# Changing a minibinder against a MarR family regulator

A phenylalanine on one of the target's helices sits among the side chains of two binder helices, with a tryptophan and several arginines nearby. The target is a DNA-binding MarR family transcriptional regulator from Micrococcaceae, and the binder is a helical protein of 68 residues. All structures and outcomes here are model predictions, unverified by experiment.

Target sequence: MTGTSNPAASLKVATDAWEALFRAQVAVMRQITAMPEFGKLSMREYDVLFNLRTCPGGKSRMVDLNKQLLISQPSLSRMVTRLEDQGLVVREADPDDHRAMQLSLTEAGRKLQQEIGREHVKHLHNLLGTALTEEEFHELERLSTKLREAVQ

Starting binder: SRSEAFALGQEALATAEDADDFVRQIRRAYRRFAGEGDREAVSILRDHLDTYNMMHDLELDFDESMRQ

Folding the sequences together gives this model.
């Protein structure tokens, strides 16, 4: 069913829920960033490669990539430069707008993403797989998506 | 309190001009809540520093930052 606007929730209910979500995300991210597959690249650098591999068409502008990541634009720009210097990412002119640059993975970037990703999915499942029931994971996905869409 | 620490952390994320300013805002709150023995409030402030680090690709250490 398509969603509609809801009546305003009380201040306390909405802010308690936001606090819980914020703190859960921090707790999970703390565990993810410490995972052993993040030796050659940090979790944040890996996340850039993952987003470029999975984006439609395999190419993304910096601004579009930044919308998918919780990171400041200057920090993302520096990170992309480091990945480019390592031969994992390339920039090229957007054929539809010559003043815009698009980012994509090199062959080395795709291989490294796959190498880290194989281990990462195992560790993610070990971390999260028993934290909630299957129904609770479905509700979490639904509610998180609903919230994201409501604030965009 | 917990609610107050959360509000101060959120304000610091929204308003800080740079890392030094962010740390100064969190440290001010930290000294108050640590002096009151409010361990949950301190934990909330730590969560906000970790978020700031993630947003800016930094590795600021909480204990070191609070010692200033």
């Amino acid at each position: 069913m398509t969603g509609t606007s809801n009546p305003a929730a009380s201040l306390k209910v909405a802010t308690d829920a936001w606090e819980a979500l914020f703190r859960a995300q921090v707790a999970v991210m703390r565990q993810i960033t410490a995972m052993p597959e993040f030796g050659k690249l940090s979790m944040r650098e890996y996340d850039v490669l993952f987003n470029l591999r999975t984006c439609p068409g395999g190419k993304s502008r910096m601004v579009d990539l930044n919308k998918q990541l919780l990171i400041s634009q200057p920090s993302l720009s520096r990170m992309v430069t480091r990945l480019e210097d390592q031969g994992l990412v390339v920039r090229e002119a957007d054929p539809d707008d010559h003043r815009a640059m698009q980012l994509s993975l090199t062959e080395a970037g795709r291989k490294l993403q796959q190498e880290i990703g194989r281990e990462h999915v195992k560790h993610l499942h070990n971390l999260l797989g028993t934290a909630l029931t299957e129904e609770e994971f479905h509700e979490l996905e639904r509610l998180s998506t609903k919230l994201r869409e409501a604030v965009q | 309190s917990r609610s107050e620490a959360f509000a101060l952390g959120q304000e610091a994320l929204a308003t800080a001009e740079d890392a030094d300013d962010f740390v100064r805002q969190i440290r001010r709150a930290y000294r108050r809540f640590a002096g009151e023995g409010d361990r949950e409030a301190v934990s909330i402030l730590r969560d906000h520093l970790d978020t700031y680090n993630m947003m800016h690709d930094l590795e600021l250490d909480f204990d070191e930052s609070m010692r200033q």

The phenylalanine is target F22. Each candidate is made from the baseline, the best design so far, and compared with it.

## R2H and Q10W

In binder helix 1, R2 forms a salt bridge with target E19, and Q10 hydrogen-bonds to target W18. The predicted effect of the pair on affinity is detrimental. W10 lies against W18 and E19, but H2 finds no steady partner, and binder L13 loses target F22. The missing salt bridge may matter, though the changes cannot be separated.

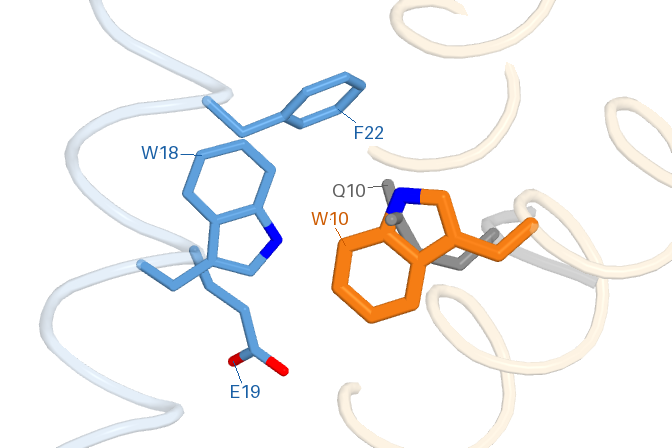
Q10W beside target W18, E19 and F22, with the old side chain gray, the new one orange and target residues blue. Each close-up shows one of several predicted models, with close polar atoms joined by dashes; the description keeps to bonds found in a majority of the models.

## T51Y

Binder T51, in helix 3, touches target F22. With tyrosine here, predicted affinity improves over the baseline. Y51 keeps F22 and also reaches target Q25, V26 and L70, so the ring probably covers a largely nonpolar patch that threonine is too short to span. T51Y joins the baseline.

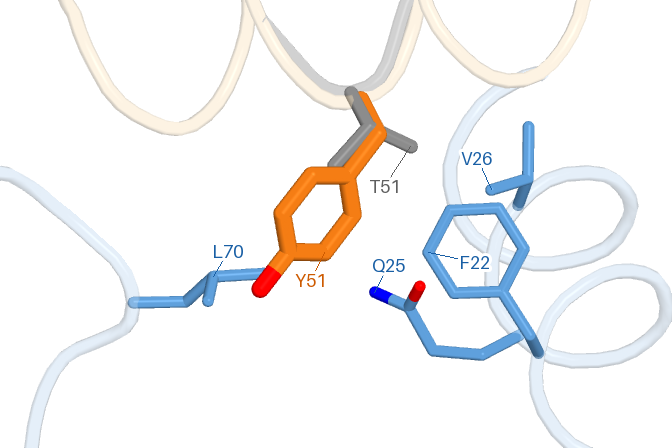
T51Y with target F22, Q25, V26 and L70.

## L58A

Binder L58, in the loop after helix 3, has no steady target contact. Alanine may leave the binder about as potent as the baseline. A58 makes no steady contact either, suggesting little role in the interface. The baseline keeps leucine.

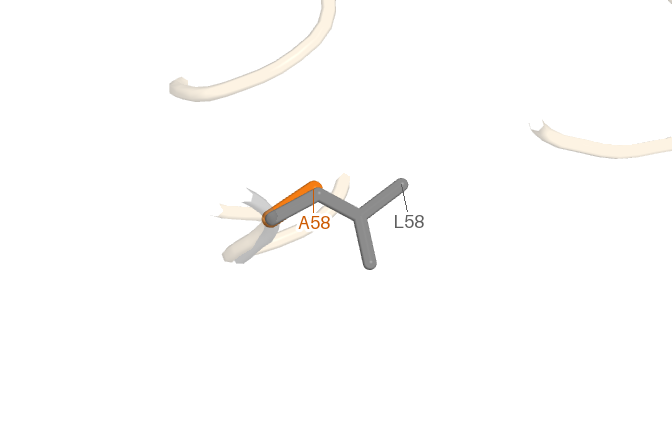
L58A, with no target residue close enough to draw.

## F6Y

Binder F6, in helix 1, rests against target W18, E19 and F22. Predicted affinity for the tyrosine variant falls sharply. Y6 keeps all three neighbors and hydrogen-bonds to W18, while binder Q10 loses its own bond to that residue. The hydroxyl may compete with Q10 or sit poorly in a snug space, though the contacts hardly explain so large a drop.

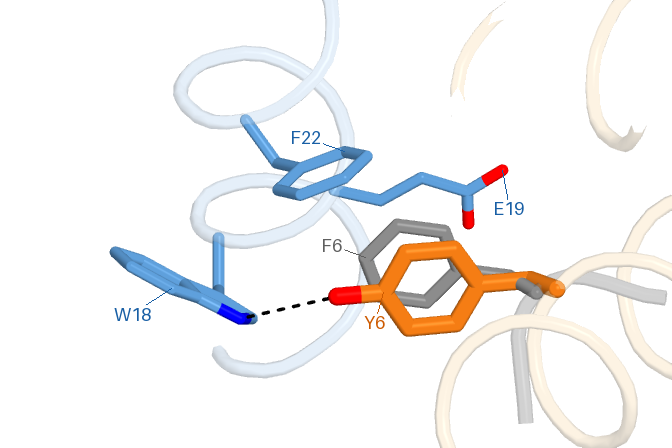
F6Y with target W18, E19 and F22.

## F6S and Q10F

This candidate replaces the binder ring lying on target W18, E19 and F22, along with the glutamine bonded to W18. If both changes were made, binding would probably be severely compromised. S6 touches only E19, with a hydrogen bond, while F10 takes up W18 and F22. A ring one turn along apparently cannot replace the original pair.

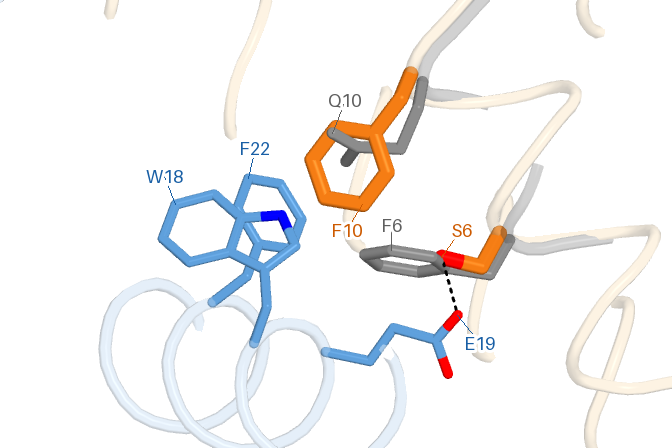
F6S and Q10F with target W18, E19 and F22.

## D57Q

Binder D57, in the loop after helix 3, touches target M79 and forms a salt bridge with target R82. My guess is that glutamine weakens binding. Q57 reaches target R44, I71, S75 and M79, but the salt bridge is gone. Among these arginines, negative charge seems worth more than extra contact.

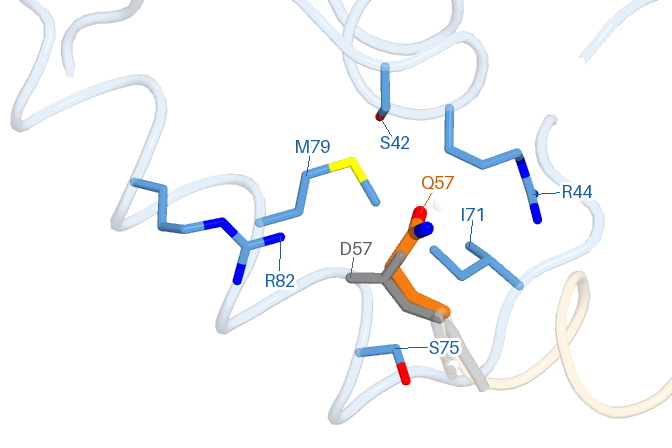
D57Q with target R44, I71, S75, M79 and R82.

## D57M

Methionine now replaces the same binder aspartate, the partner of target M79 and R82. The expected effect on affinity is detrimental. M57 touches the same residues as glutamine, and with either change binder Y51 loses target Q25. Similar results from polar and nonpolar replacements point toward the missing charge.

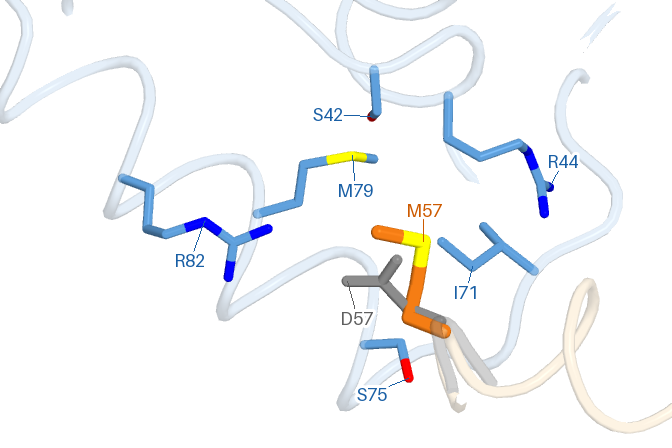
D57M with target R44, I71, S75, M79 and R82.

## D50Q

Binder D50, in helix 3, forms a salt bridge with target R30. With glutamine, modelled affinity is diminished versus the baseline. Q50 rests on target V26 instead, probably a poor exchange for a charge pair.

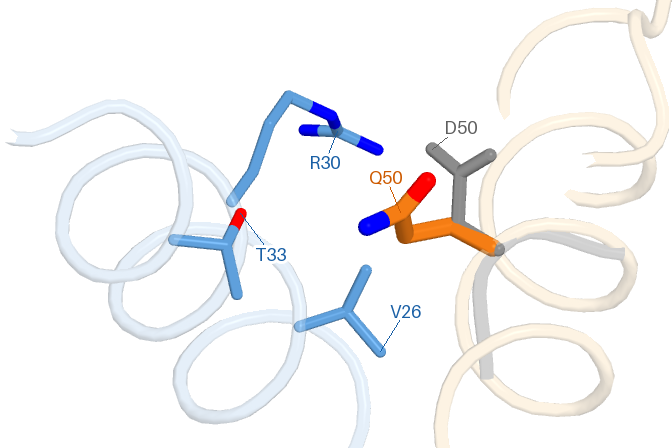
D50Q with target V26, R30 and T33.

## Y51W

Binder Y51 covers target F22, Q25, V26 and L70. Tryptophan may render the binder about equally potent. W51 loses Q25 but keeps the three nonpolar partners, suggesting that a large ring matters more than the hydroxyl. Tyrosine stays in the baseline.

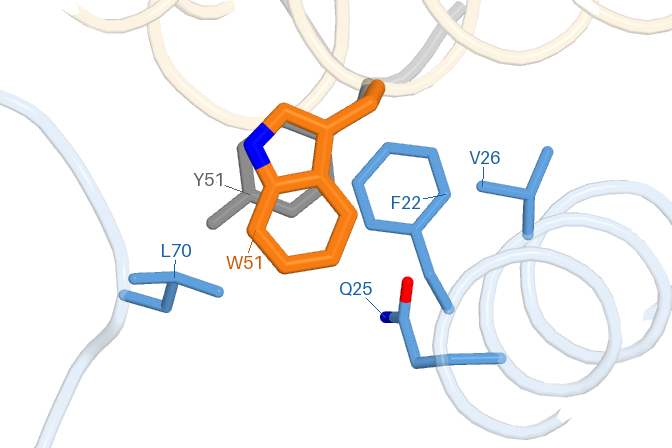
Y51W with target F22, Q25, V26 and L70.

## Y51D

Aspartate replaces the same binder tyrosine over target F22, Q25, V26 and L70. Predicted affinity drops steeply. The model cannot place this binder with confidence, so its contacts are unknown. A short, charged side chain would presumably be costly to bury against this patch.

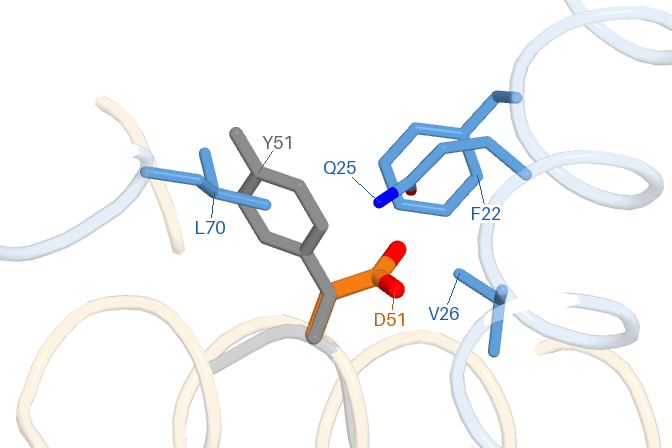
Y51D laid onto the earlier design's pose, with target F22, Q25, V26 and L70.

## R2F and H48N

In the current baseline, binder R2 forms salt bridges with target D16 and E19, and binder H48, in helix 3, touches target F22. With both changes, binding would probably be compromised. N48 still meets F22, but the phenylalanine at position 2 only grazes E19. Lost charge pairing is a plausible cause, although neither change is tested alone.

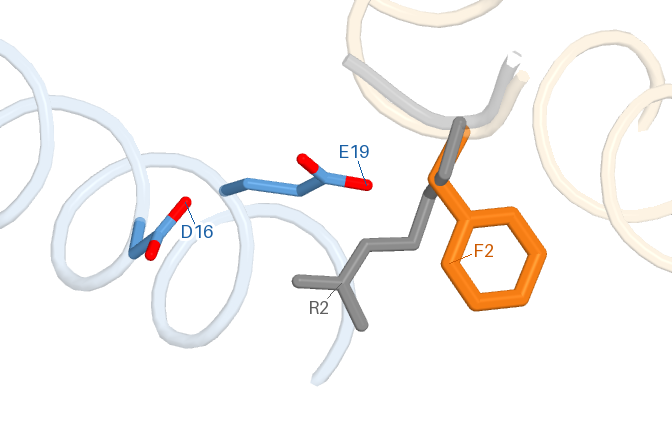
R2F with target D16 and E19.

## H48M and H56S

Both binder histidines lie in helix 3, with H48 against target F22 and H56 making a backbone hydrogen bond to target S75. I expect the pair to weaken binding. M48 and S56 preserve those contacts, while binder Q10 loses its bond to target W18. The contacts offer no clear local explanation.

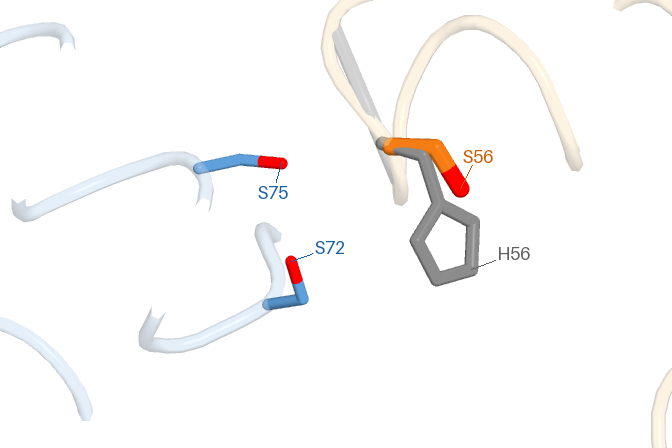
H56S with target S72 and S75.

## D57G

Glycine removes the binder side chain that meets target M79 and R82. The predicted effect on affinity is strongly detrimental. G57 merely brushes target S75, and binder H56 gains a backbone hydrogen bond to target R78. Glycine gives up both charge and packing and may loosen the loop, which could explain why it fares worse than glutamine or methionine.

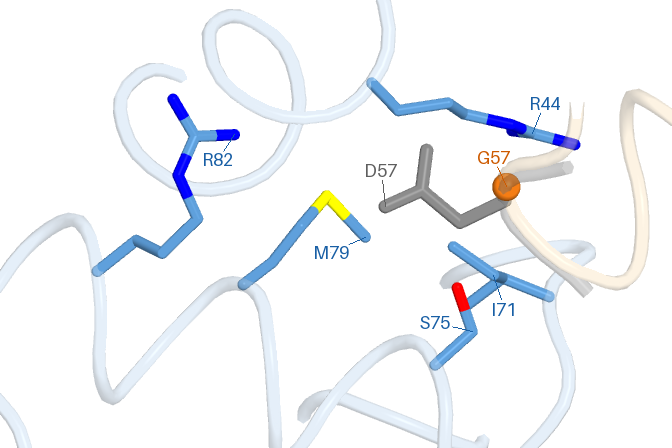
D57G with target R44, I71, S75, M79 and R82.

## Q10A and D47E

Binder Q10 bonds to target W18, while binder D47, in helix 3, touches target V26 and forms salt bridges with both R23 and R30. Computed affinity for the pair is diminished versus the baseline. A10 has no steady contact, and E47 keeps R23 and V26 but loses R30. Helix 1 also loses some packing. Aspartate's length may suit the gap between the arginines, but either change could be responsible.

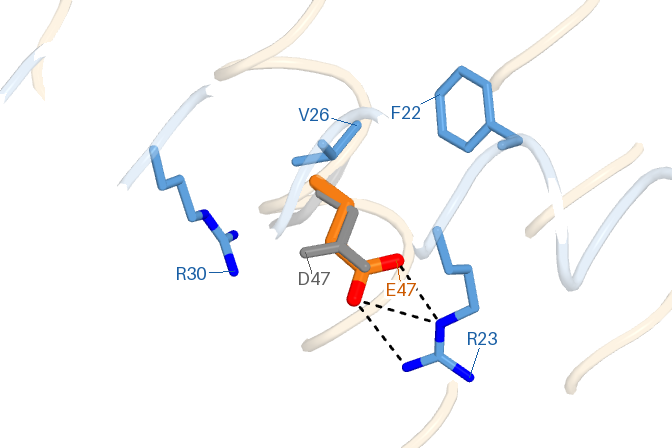
D47E with target F22, R23, V26 and R30.

## A29L and M54F

Binder A29, in helix 2, has no steady target contact. Binder M54, in helix 3, touches target V26 and M29 and makes a backbone hydrogen bond to target R44. Together the changes may render the binder more potent than the baseline. F54 keeps those contacts and adds target T33, while L29 stays off the interface. The ring may cover more surface and the leucine may steady the fold, so neither gets sole credit. Both join the baseline.

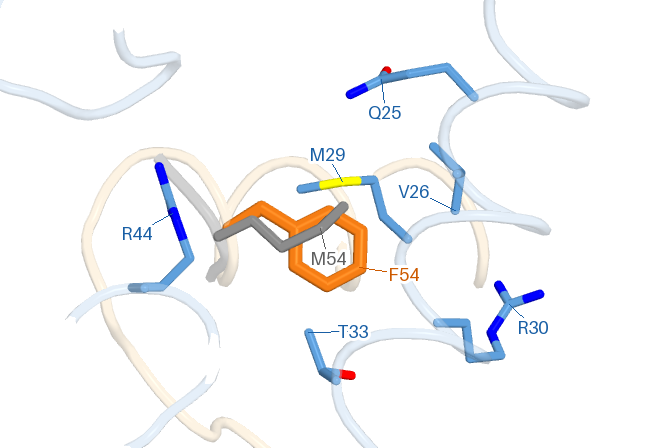
M54F with target V26, M29, R30, T33 and R44.

## N53R

Binder N53, in helix 3, has no steady target contact. Predicted affinity for the arginine variant goes up. R53 has none either, but its neighbors shift. Binder D50 packs against target R30, M55 trades a backbone hydrogen bond with target S72 for one with R44, H56 gains target I71, and F54 loses target V26. The benefit appears indirect, perhaps through a steadier helix. N53R joins the baseline.

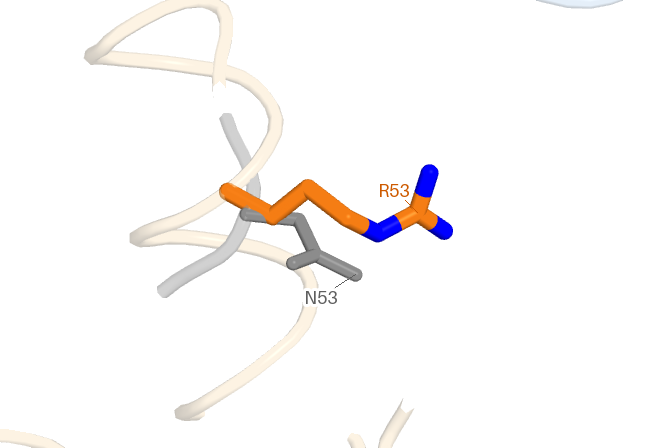
N53R, with no target residue close enough to draw.

## The resulting design

The best design carries A29L, T51Y, N53R and M54F. Its predicted binding is far better than that of the starting binder, and its interface is modelled with confidence.

Final binder: SRSEAFALGQEALATAEDADDFVRQIRRLYRRFAGEGDREAVSILRDHLDYYRFMHDLELDFDESMRQ

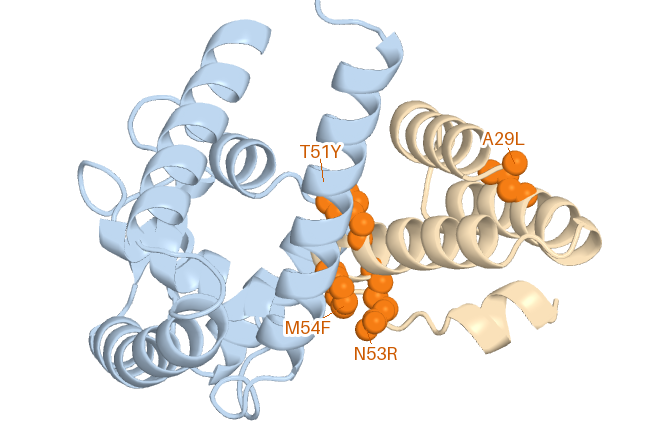
The whole final complex, with the target pale blue, the binder pale orange and side chains that differ from the start as orange spheres.

## What this target wants

The predictions favor aromatic rings over the target's nonpolar surface. Binder position 6 prefers phenylalanine against target W18, E19 and F22, and position 51 takes tyrosine or tryptophan over target F22 and V26. Phenylalanine at 54 appears to suit target M29 and T33, though it is tested only alongside A29L.

Around these rings, the predictions favor complementary charges. Binder D47 pairs with target R23 and R30, and D50 with R30. Binder D57 pairs with target R78 in the final model and with R82 earlier. Binder R2 on target E19 and binder Q10 on target W18 look worth keeping, although that evidence comes from paired changes. Arginine at binder position 53 is favored without any steady target contact.

The predictions argue against tyrosine at binder position 6, aspartate at 51, and neutral replacements at 50 or 57, especially glycine at 57. Extra contact is not expected to repay a lost salt bridge at those two positions.